Engineer: A lone tyrosine sits on a helix at this site of the YcfA-like protein from Selenomonas artemidis. We have a nanobody as the binder, and both chains are numbered sequentially.

Target: MWMKKSELIKLLKKYGCTLVREGGNHEIWANKDDERFSVSRTKKEVPMPVVMKILKQAGIKDAGDDSI

Starting nanobody: QVQLVESGGGLVQAGGSLRLSCAASRRDPDLDKMAWFRQAPGKEREFVAKIRWRSGSTTYGDSVKGRFTISRDNAEYLVYLQMDSLKPEDTAVYYCAAELVFELFGRRLSRVYWGQGTQVTVSS

Predicted complex (target, then binder):
Amino acid sequence: MWMKKSELIKLLKKYGCTLVREGGNHEIWANKDDERFSVSRTKKEVPMPVVMKILKQAGIKDAGDDSI
Amino acid sequence: QVQLVESGGGLVQAGGSLRLSCAASRRDPDLDKMAWFRQAPGKEREFVAKIRWRSGSTTYGDSVKGRFTISRDNAEYLVYLQMDSLKPEDTAVYYCAAELVFELFGRRLSRVYWGQGTQVTVSS
């Protein structure tokens, strides 16, 4: 399963992440705590394992029955 | 992005009462539950109470059952904690939390937001 990068970016922005800078093959994002992570700049679709890693770095986690 | 602002903390004598409020800055349809936690110096953060946003169903920590009541104003995105029969051991910083839940490709995902906390001090 793959996700469009444009939809992933919408989620990142919705949950408070900002683009810090763009490089050649990667763009650098920060979450609300200023923790940095990278997203591929050149690929239009992102495989779900990578999507989940990026979302975790953005502060989005798997929901448990009672996560709080 | 959701911001949570707690209010209503302060100093109160044992046996007294206090009401905490928490306001969410945005009305997000993904809001699943809101909760209160507390942390006393040198201790781990402790669950106090939670309310399921849609149903209004409540759950309480054992140490506060029968003394504390969580409630909500669904329309205004406010949550309250009524604290009665306060004891010195209730002294802590109280934190409001909100959990948003959404689905992505059949996966159930969440994002938790925390307030800055409000100090409650119960004197003997």

Analyst: That is the target's Tyr15, which the binder meets with its CDR3 loop. All structures and outcomes here are computed, so real binding may differ.

Engineer: The first mutation is aspartate in place of Ser110 in CDR3. The serine shares a backbone hydrogen bond with target Lys61 and touches Ala63. Where does the variant land against the incumbent, our best design so far?

Analyst: Below it, by prediction, with no reliable pose. The target's acidic tail nearby may repel another negative charge.

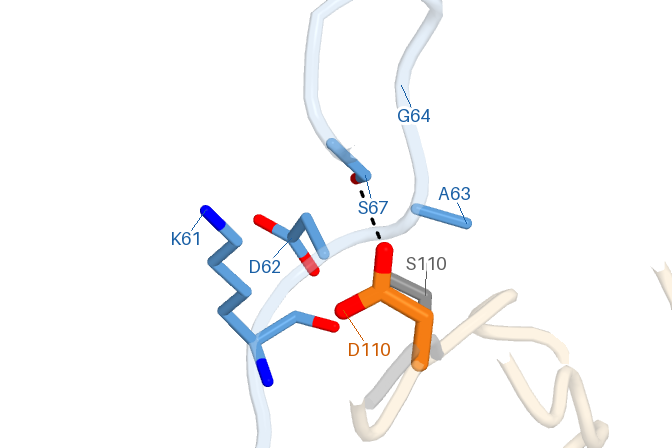
Aspartate in place of Ser110 near target Lys61, Asp62 and Ala63, with the old side chain gray, the new one orange and target residues blue. Only one of the repeated predictions is pictured each time, with dashes for its possible hydrogen bonds; the description keeps to bonds found in a majority of the models.

Engineer: Arg107 in CDR3 touches target Met52 and forms a salt bridge with Asp62. Does tryptophan in its place improve, impair or maintain binding?

Analyst: It likely impairs predicted binding. The ring reaches target Met48 as well as Met52, but that apparently cannot repay the lost salt bridge.

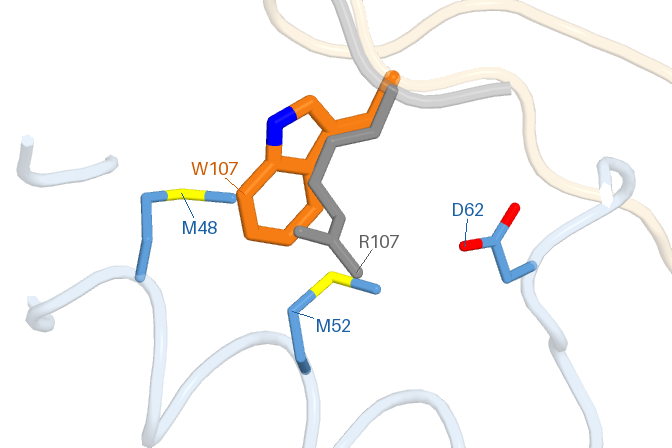
Tryptophan in place of Arg107, with target Met48, Met52 and Asp62.

Engineer: With histidine in place of Ser110, beside target Lys61 and Ala63, how well does the nanobody bind?

Analyst: Less well, the prediction suggests. It keeps the backbone bond, adds packing on target Lys61 and Ser67, and hydrogen-bonds to Asp65's backbone. Those gains leave the decline unexplained.

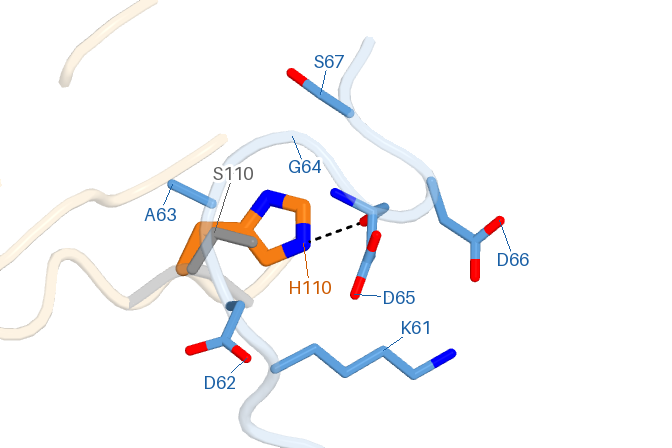
Histidine in place of Ser110, with target Lys61, Ala63, Asp65 and Ser67.

Engineer: Phe102 in CDR3 rests on target Tyr15 and Ile60. Where does tyrosine in its place land?

Analyst: Below the incumbent, and the predicted pose is uncertain. The added hydroxyl may be unwelcome on this greasy patch.

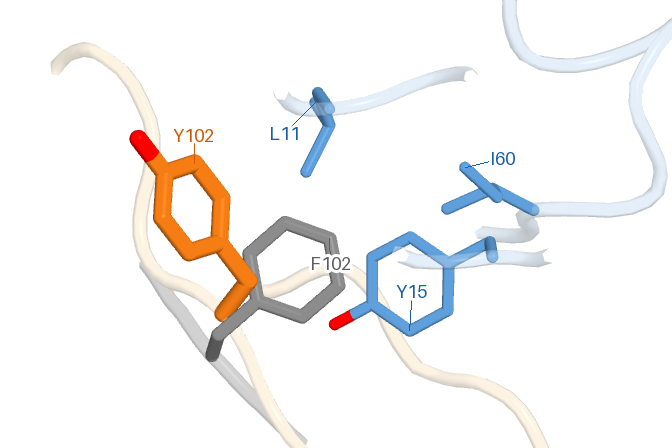
Tyrosine in place of Phe102, with target Leu11, Tyr15 and Ile60.

Engineer: Glu99 in CDR3 hydrogen-bonds to target Ser67 and the backbone of Ile68, which it also lies against. What does glutamine in its place do?

Analyst: Predicted binding holds. Glutamine still touches Ile68 and bonds to target Asp66's backbone instead, so the charge seems dispensable. We keep glutamate.

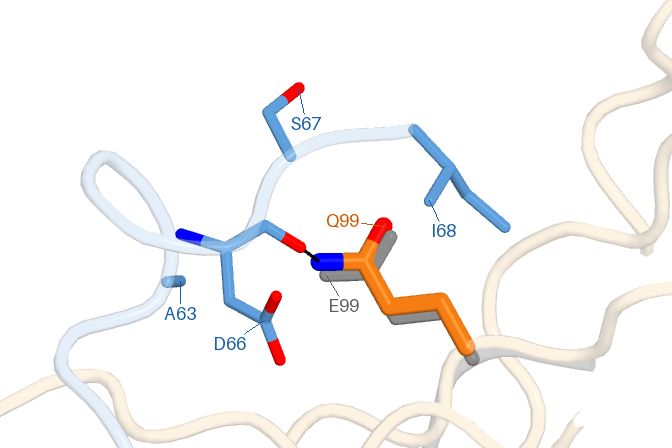
Glutamine in place of Glu99, with target Asp66, Ser67 and Ile68.

Engineer: How well does it bind with glutamine in place of Ser110, the partner of target Lys61 and Ala63?

Analyst: About as well as before, by prediction. The backbone bond survives, with added packing on Lys61. A neutral, flexible side chain apparently fits, but serine stays.

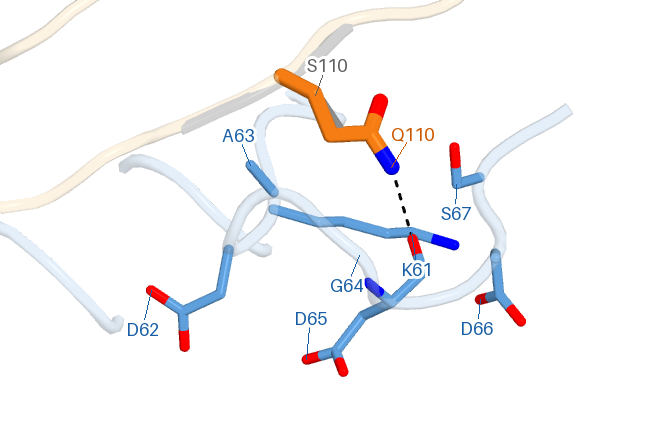
Glutamine in place of Ser110, with target Lys61, Asp62 and Ala63.

Engineer: Arg111 in CDR3 lies against target Tyr15, Lys32, Gly59 and Ile60. Where does serine in its place land?

Analyst: Above the incumbent in the prediction, so it takes over. Serine touches only Tyr15, while binder Leu100 gains contact with Tyr15 and binder Tyr113 with Lys32. Removing a positive charge beside Lys32 probably outweighs the lost packing.

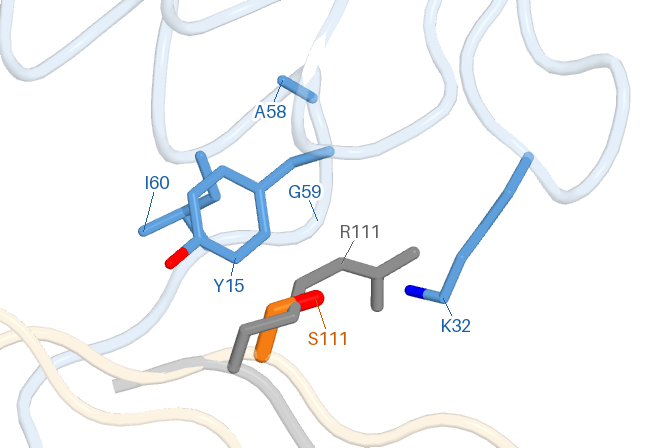
Serine in place of Arg111, with target Tyr15, Lys32, Gly59 and Ile60.

Engineer: Phe102 now covers target Leu11, Tyr15 and Ile60. What is the estimate for asparagine in its place?

Analyst: Predicted binding falls sharply. Asparagine only grazes Leu11 and Tyr15, and binder Asp30 loses its hydrogen bond to Tyr15. A small polar group probably leaves the hydrophobic patch poorly covered.

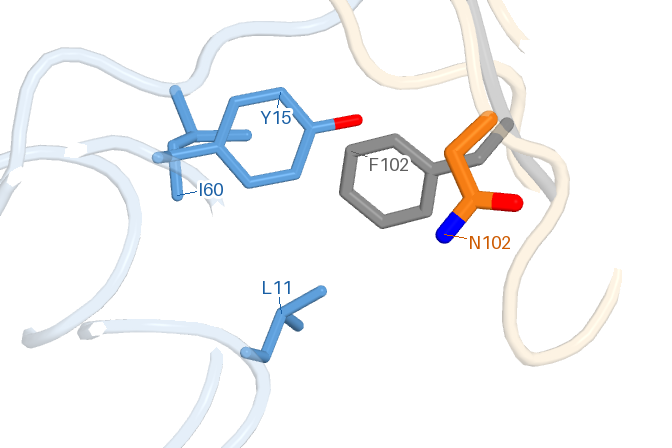
Asparagine in place of Phe102, with target Leu11, Tyr15 and Ile60.

Engineer: Arg52 in CDR2 has no lasting contact with the target. How is binding with lysine in its place?

Analyst: Expected to be much the same. Lysine keeps the charge and also stays clear of the target. The incumbent remains.

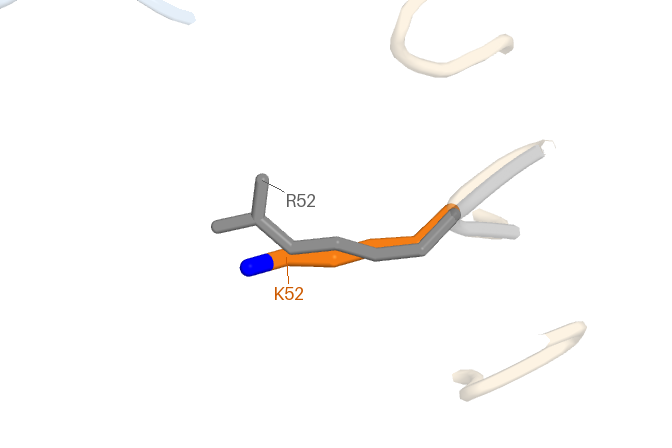
Lysine in place of Arg52, with no target residue close enough to show.

Engineer: Asp28 in CDR1 forms a salt bridge with target Lys14. Where does glutamine in its place land?

Analyst: On par in the prediction, so we do not carry it forward. Glutamine finds no stable partner, which suggests that this bridge contributes little.

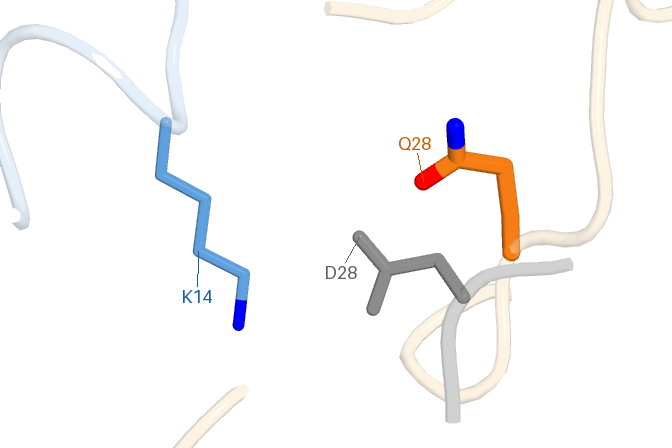
Glutamine in place of Asp28, with target Lys14.

Engineer: Take tyrosine in place of Phe102 again, now with Ser111 present and the phenylalanine on target Leu11, Tyr15 and Ile60. What happens to binding?

Analyst: It is predicted to be much weaker. Tyrosine keeps only Leu11, and binder Asp30 loses its bond to Tyr15. The patch seems to need a ring without a polar tip.

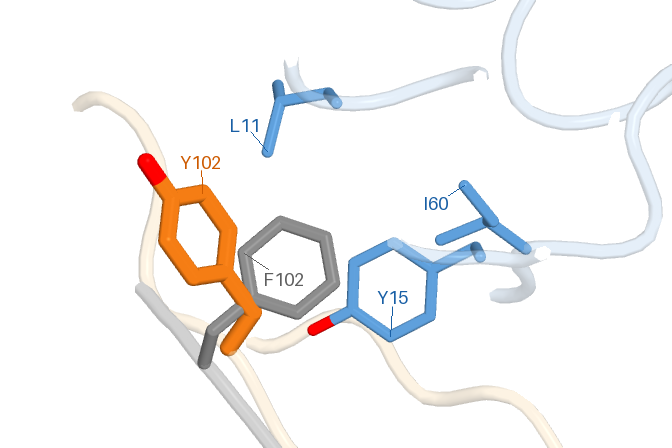
Tyrosine in place of Phe102 in the Ser111 design, with target Leu11, Tyr15 and Ile60.

Engineer: Leu104 in CDR3 only brushes target Met3, Leu11, Met48, Val51 and Leu55. How well does it bind with methionine in its place?

Analyst: Less well, by prediction. Methionine settles on Leu11, but binder Phe102 loses that contact and binder Asp30 its bond to Tyr15. The longer chain may unsettle its neighbors.

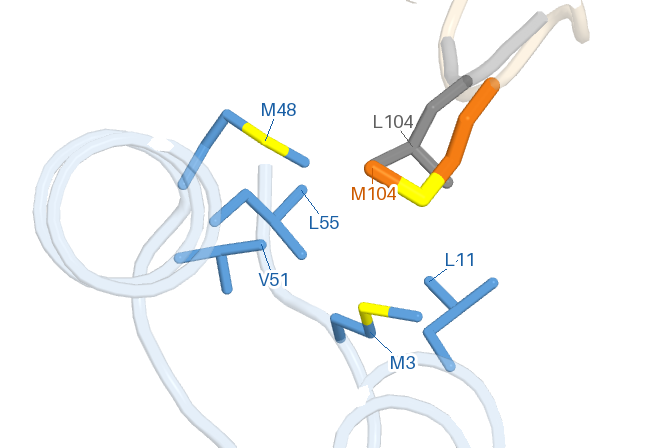
Methionine in place of Leu104, with target Met3, Leu11, Met48, Val51 and Leu55.

Engineer: Where does phenylalanine in place of Asp28, the partner of target Lys14, land?

Analyst: It is predicted to be better and becomes the incumbent. Phenylalanine has no persistent target contact. Binder Leu104 replaces Phe102 against target Leu11, and some packing on Tyr15 is lost. The contacts do not explain the gain.

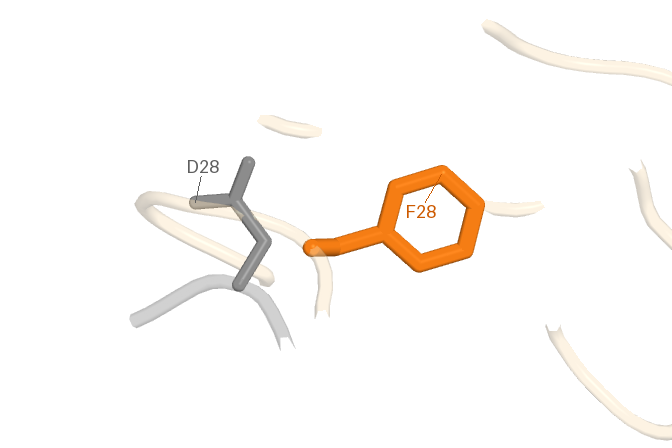
Phenylalanine in place of Asp28, with the old binder laid onto the new pose and no target residue near enough to show.

Engineer: Ser55 in CDR2 makes no regular target contact. Does aspartate in its place change binding?

Analyst: It likely maintains predicted binding. Aspartate also finds no partner, so its charge presumably matters little here. Serine stays.

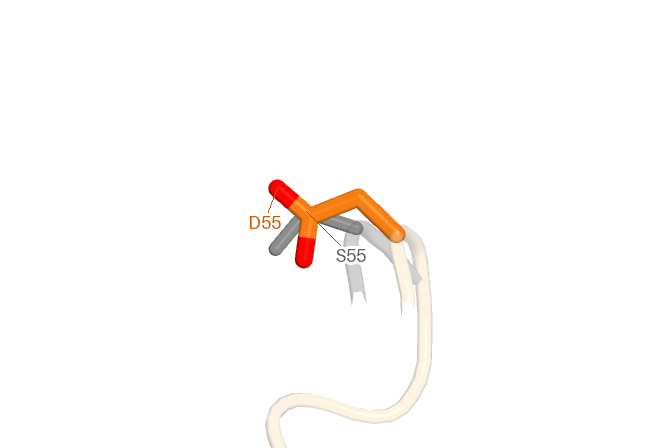
Aspartate in place of Ser55, with no target residue close enough to show.

Engineer: Asp30 in CDR1 forms a salt bridge with target Lys14 and a hydrogen bond with Tyr15. How is binding with leucine in its place?

Analyst: Far poorer, by prediction. Leucine can make neither bond and hardly reaches either residue. Unlike Asp28, this aspartate appears to be an anchor.

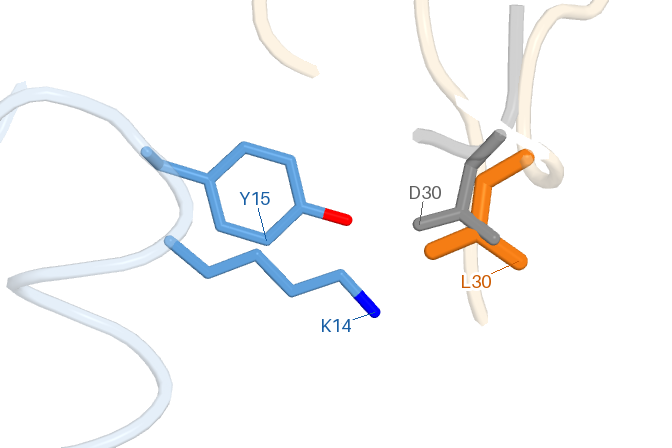
Leucine in place of Asp30, with target Lys14 and Tyr15.

Engineer: Ser111 now only skims target Tyr15, Lys32, Gly59 and Ile60. Where does isoleucine in its place land?

Analyst: Ahead in the prediction, making it the new incumbent. Isoleucine fits against all of them, probably restoring the packing arginine offered without the repulsion from Lys32.

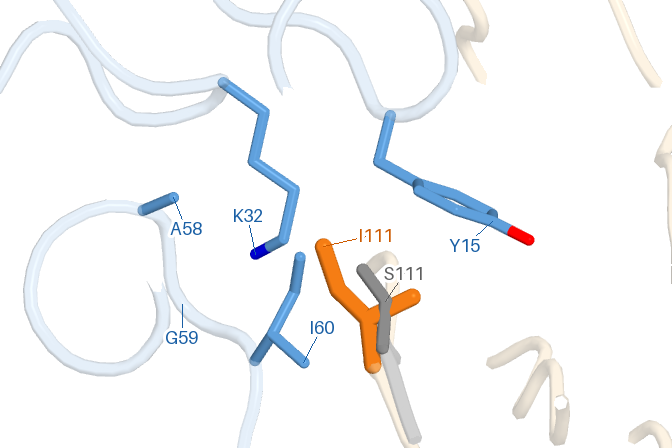
Isoleucine in place of Ser111, with target Tyr15, Lys32, Gly59 and Ile60.

Engineer: Tyr113 in CDR3 hydrogen-bonds to the backbone of target Tyr15 and leans on Lys32. What is the estimate for lysine in its place?

Analyst: Predicted binding drops steeply. Lysine keeps both contacts, but binder Val112 loses its backbone hydrogen bond to Lys32. Positive charge beside Lys32 is again a plausible cause, as is losing the ring.

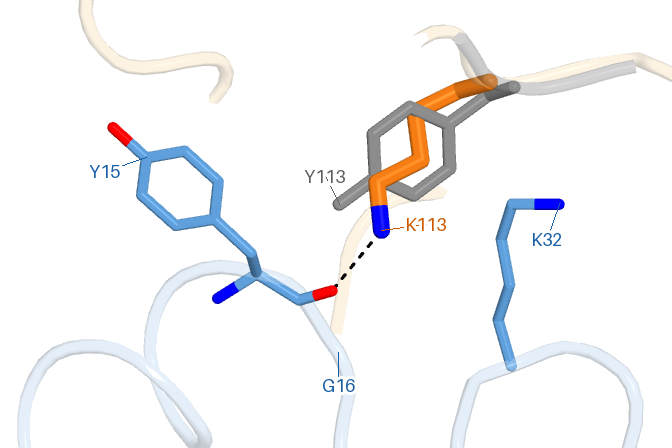
Lysine in place of Tyr113, with target Tyr15, Gly16 and Lys32.

Engineer: Which design comes out best overall?

Analyst: The one with phenylalanine in place of Asp28 and isoleucine in place of Arg111. It is predicted to be far better than the start, with a confidently modelled interface.

Final nanobody: QVQLVESGGGLVQAGGSLRLSCAASRRFPDLDKMAWFRQAPGKEREFVAKIRWRSGSTTYGDSVKGRFTISRDNAEYLVYLQMDSLKPEDTAVYYCAAELVFELFGRRLSIVYWGQGTQVTVSS

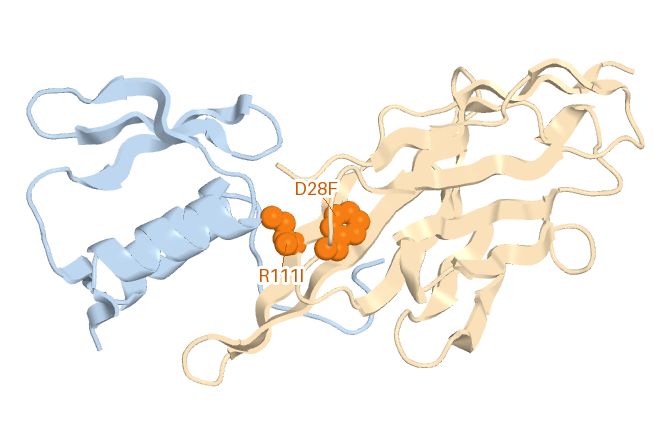
The final complex, with the target pale blue, the binder pale orange and the side chains that differ from the start as orange spheres.

Engineer: So what does this target want from a binder?

Analyst: The predictions favor hydrophobic cover around target Tyr15, with binder Phe102 over Leu11 and Ile60, and an uncharged, space-filling Ile111 beside Lys32. They favor binder Asp30 bonding to Lys14 and Tyr15, Tyr113 against Lys32, and leucine over methionine at 104. Toward the target's tail, they prefer binder Arg107 to tryptophan, and serine or glutamine at 110, whose backbone pairs with Lys61. Phe28 is favored for unclear reasons, while binder positions 52, 55 and 99 tolerate the mutations tried.

The predictions disfavor polar groups at binder position 102, leucine at 30, aspartate or histidine at 110, and positive charge next to target Lys32.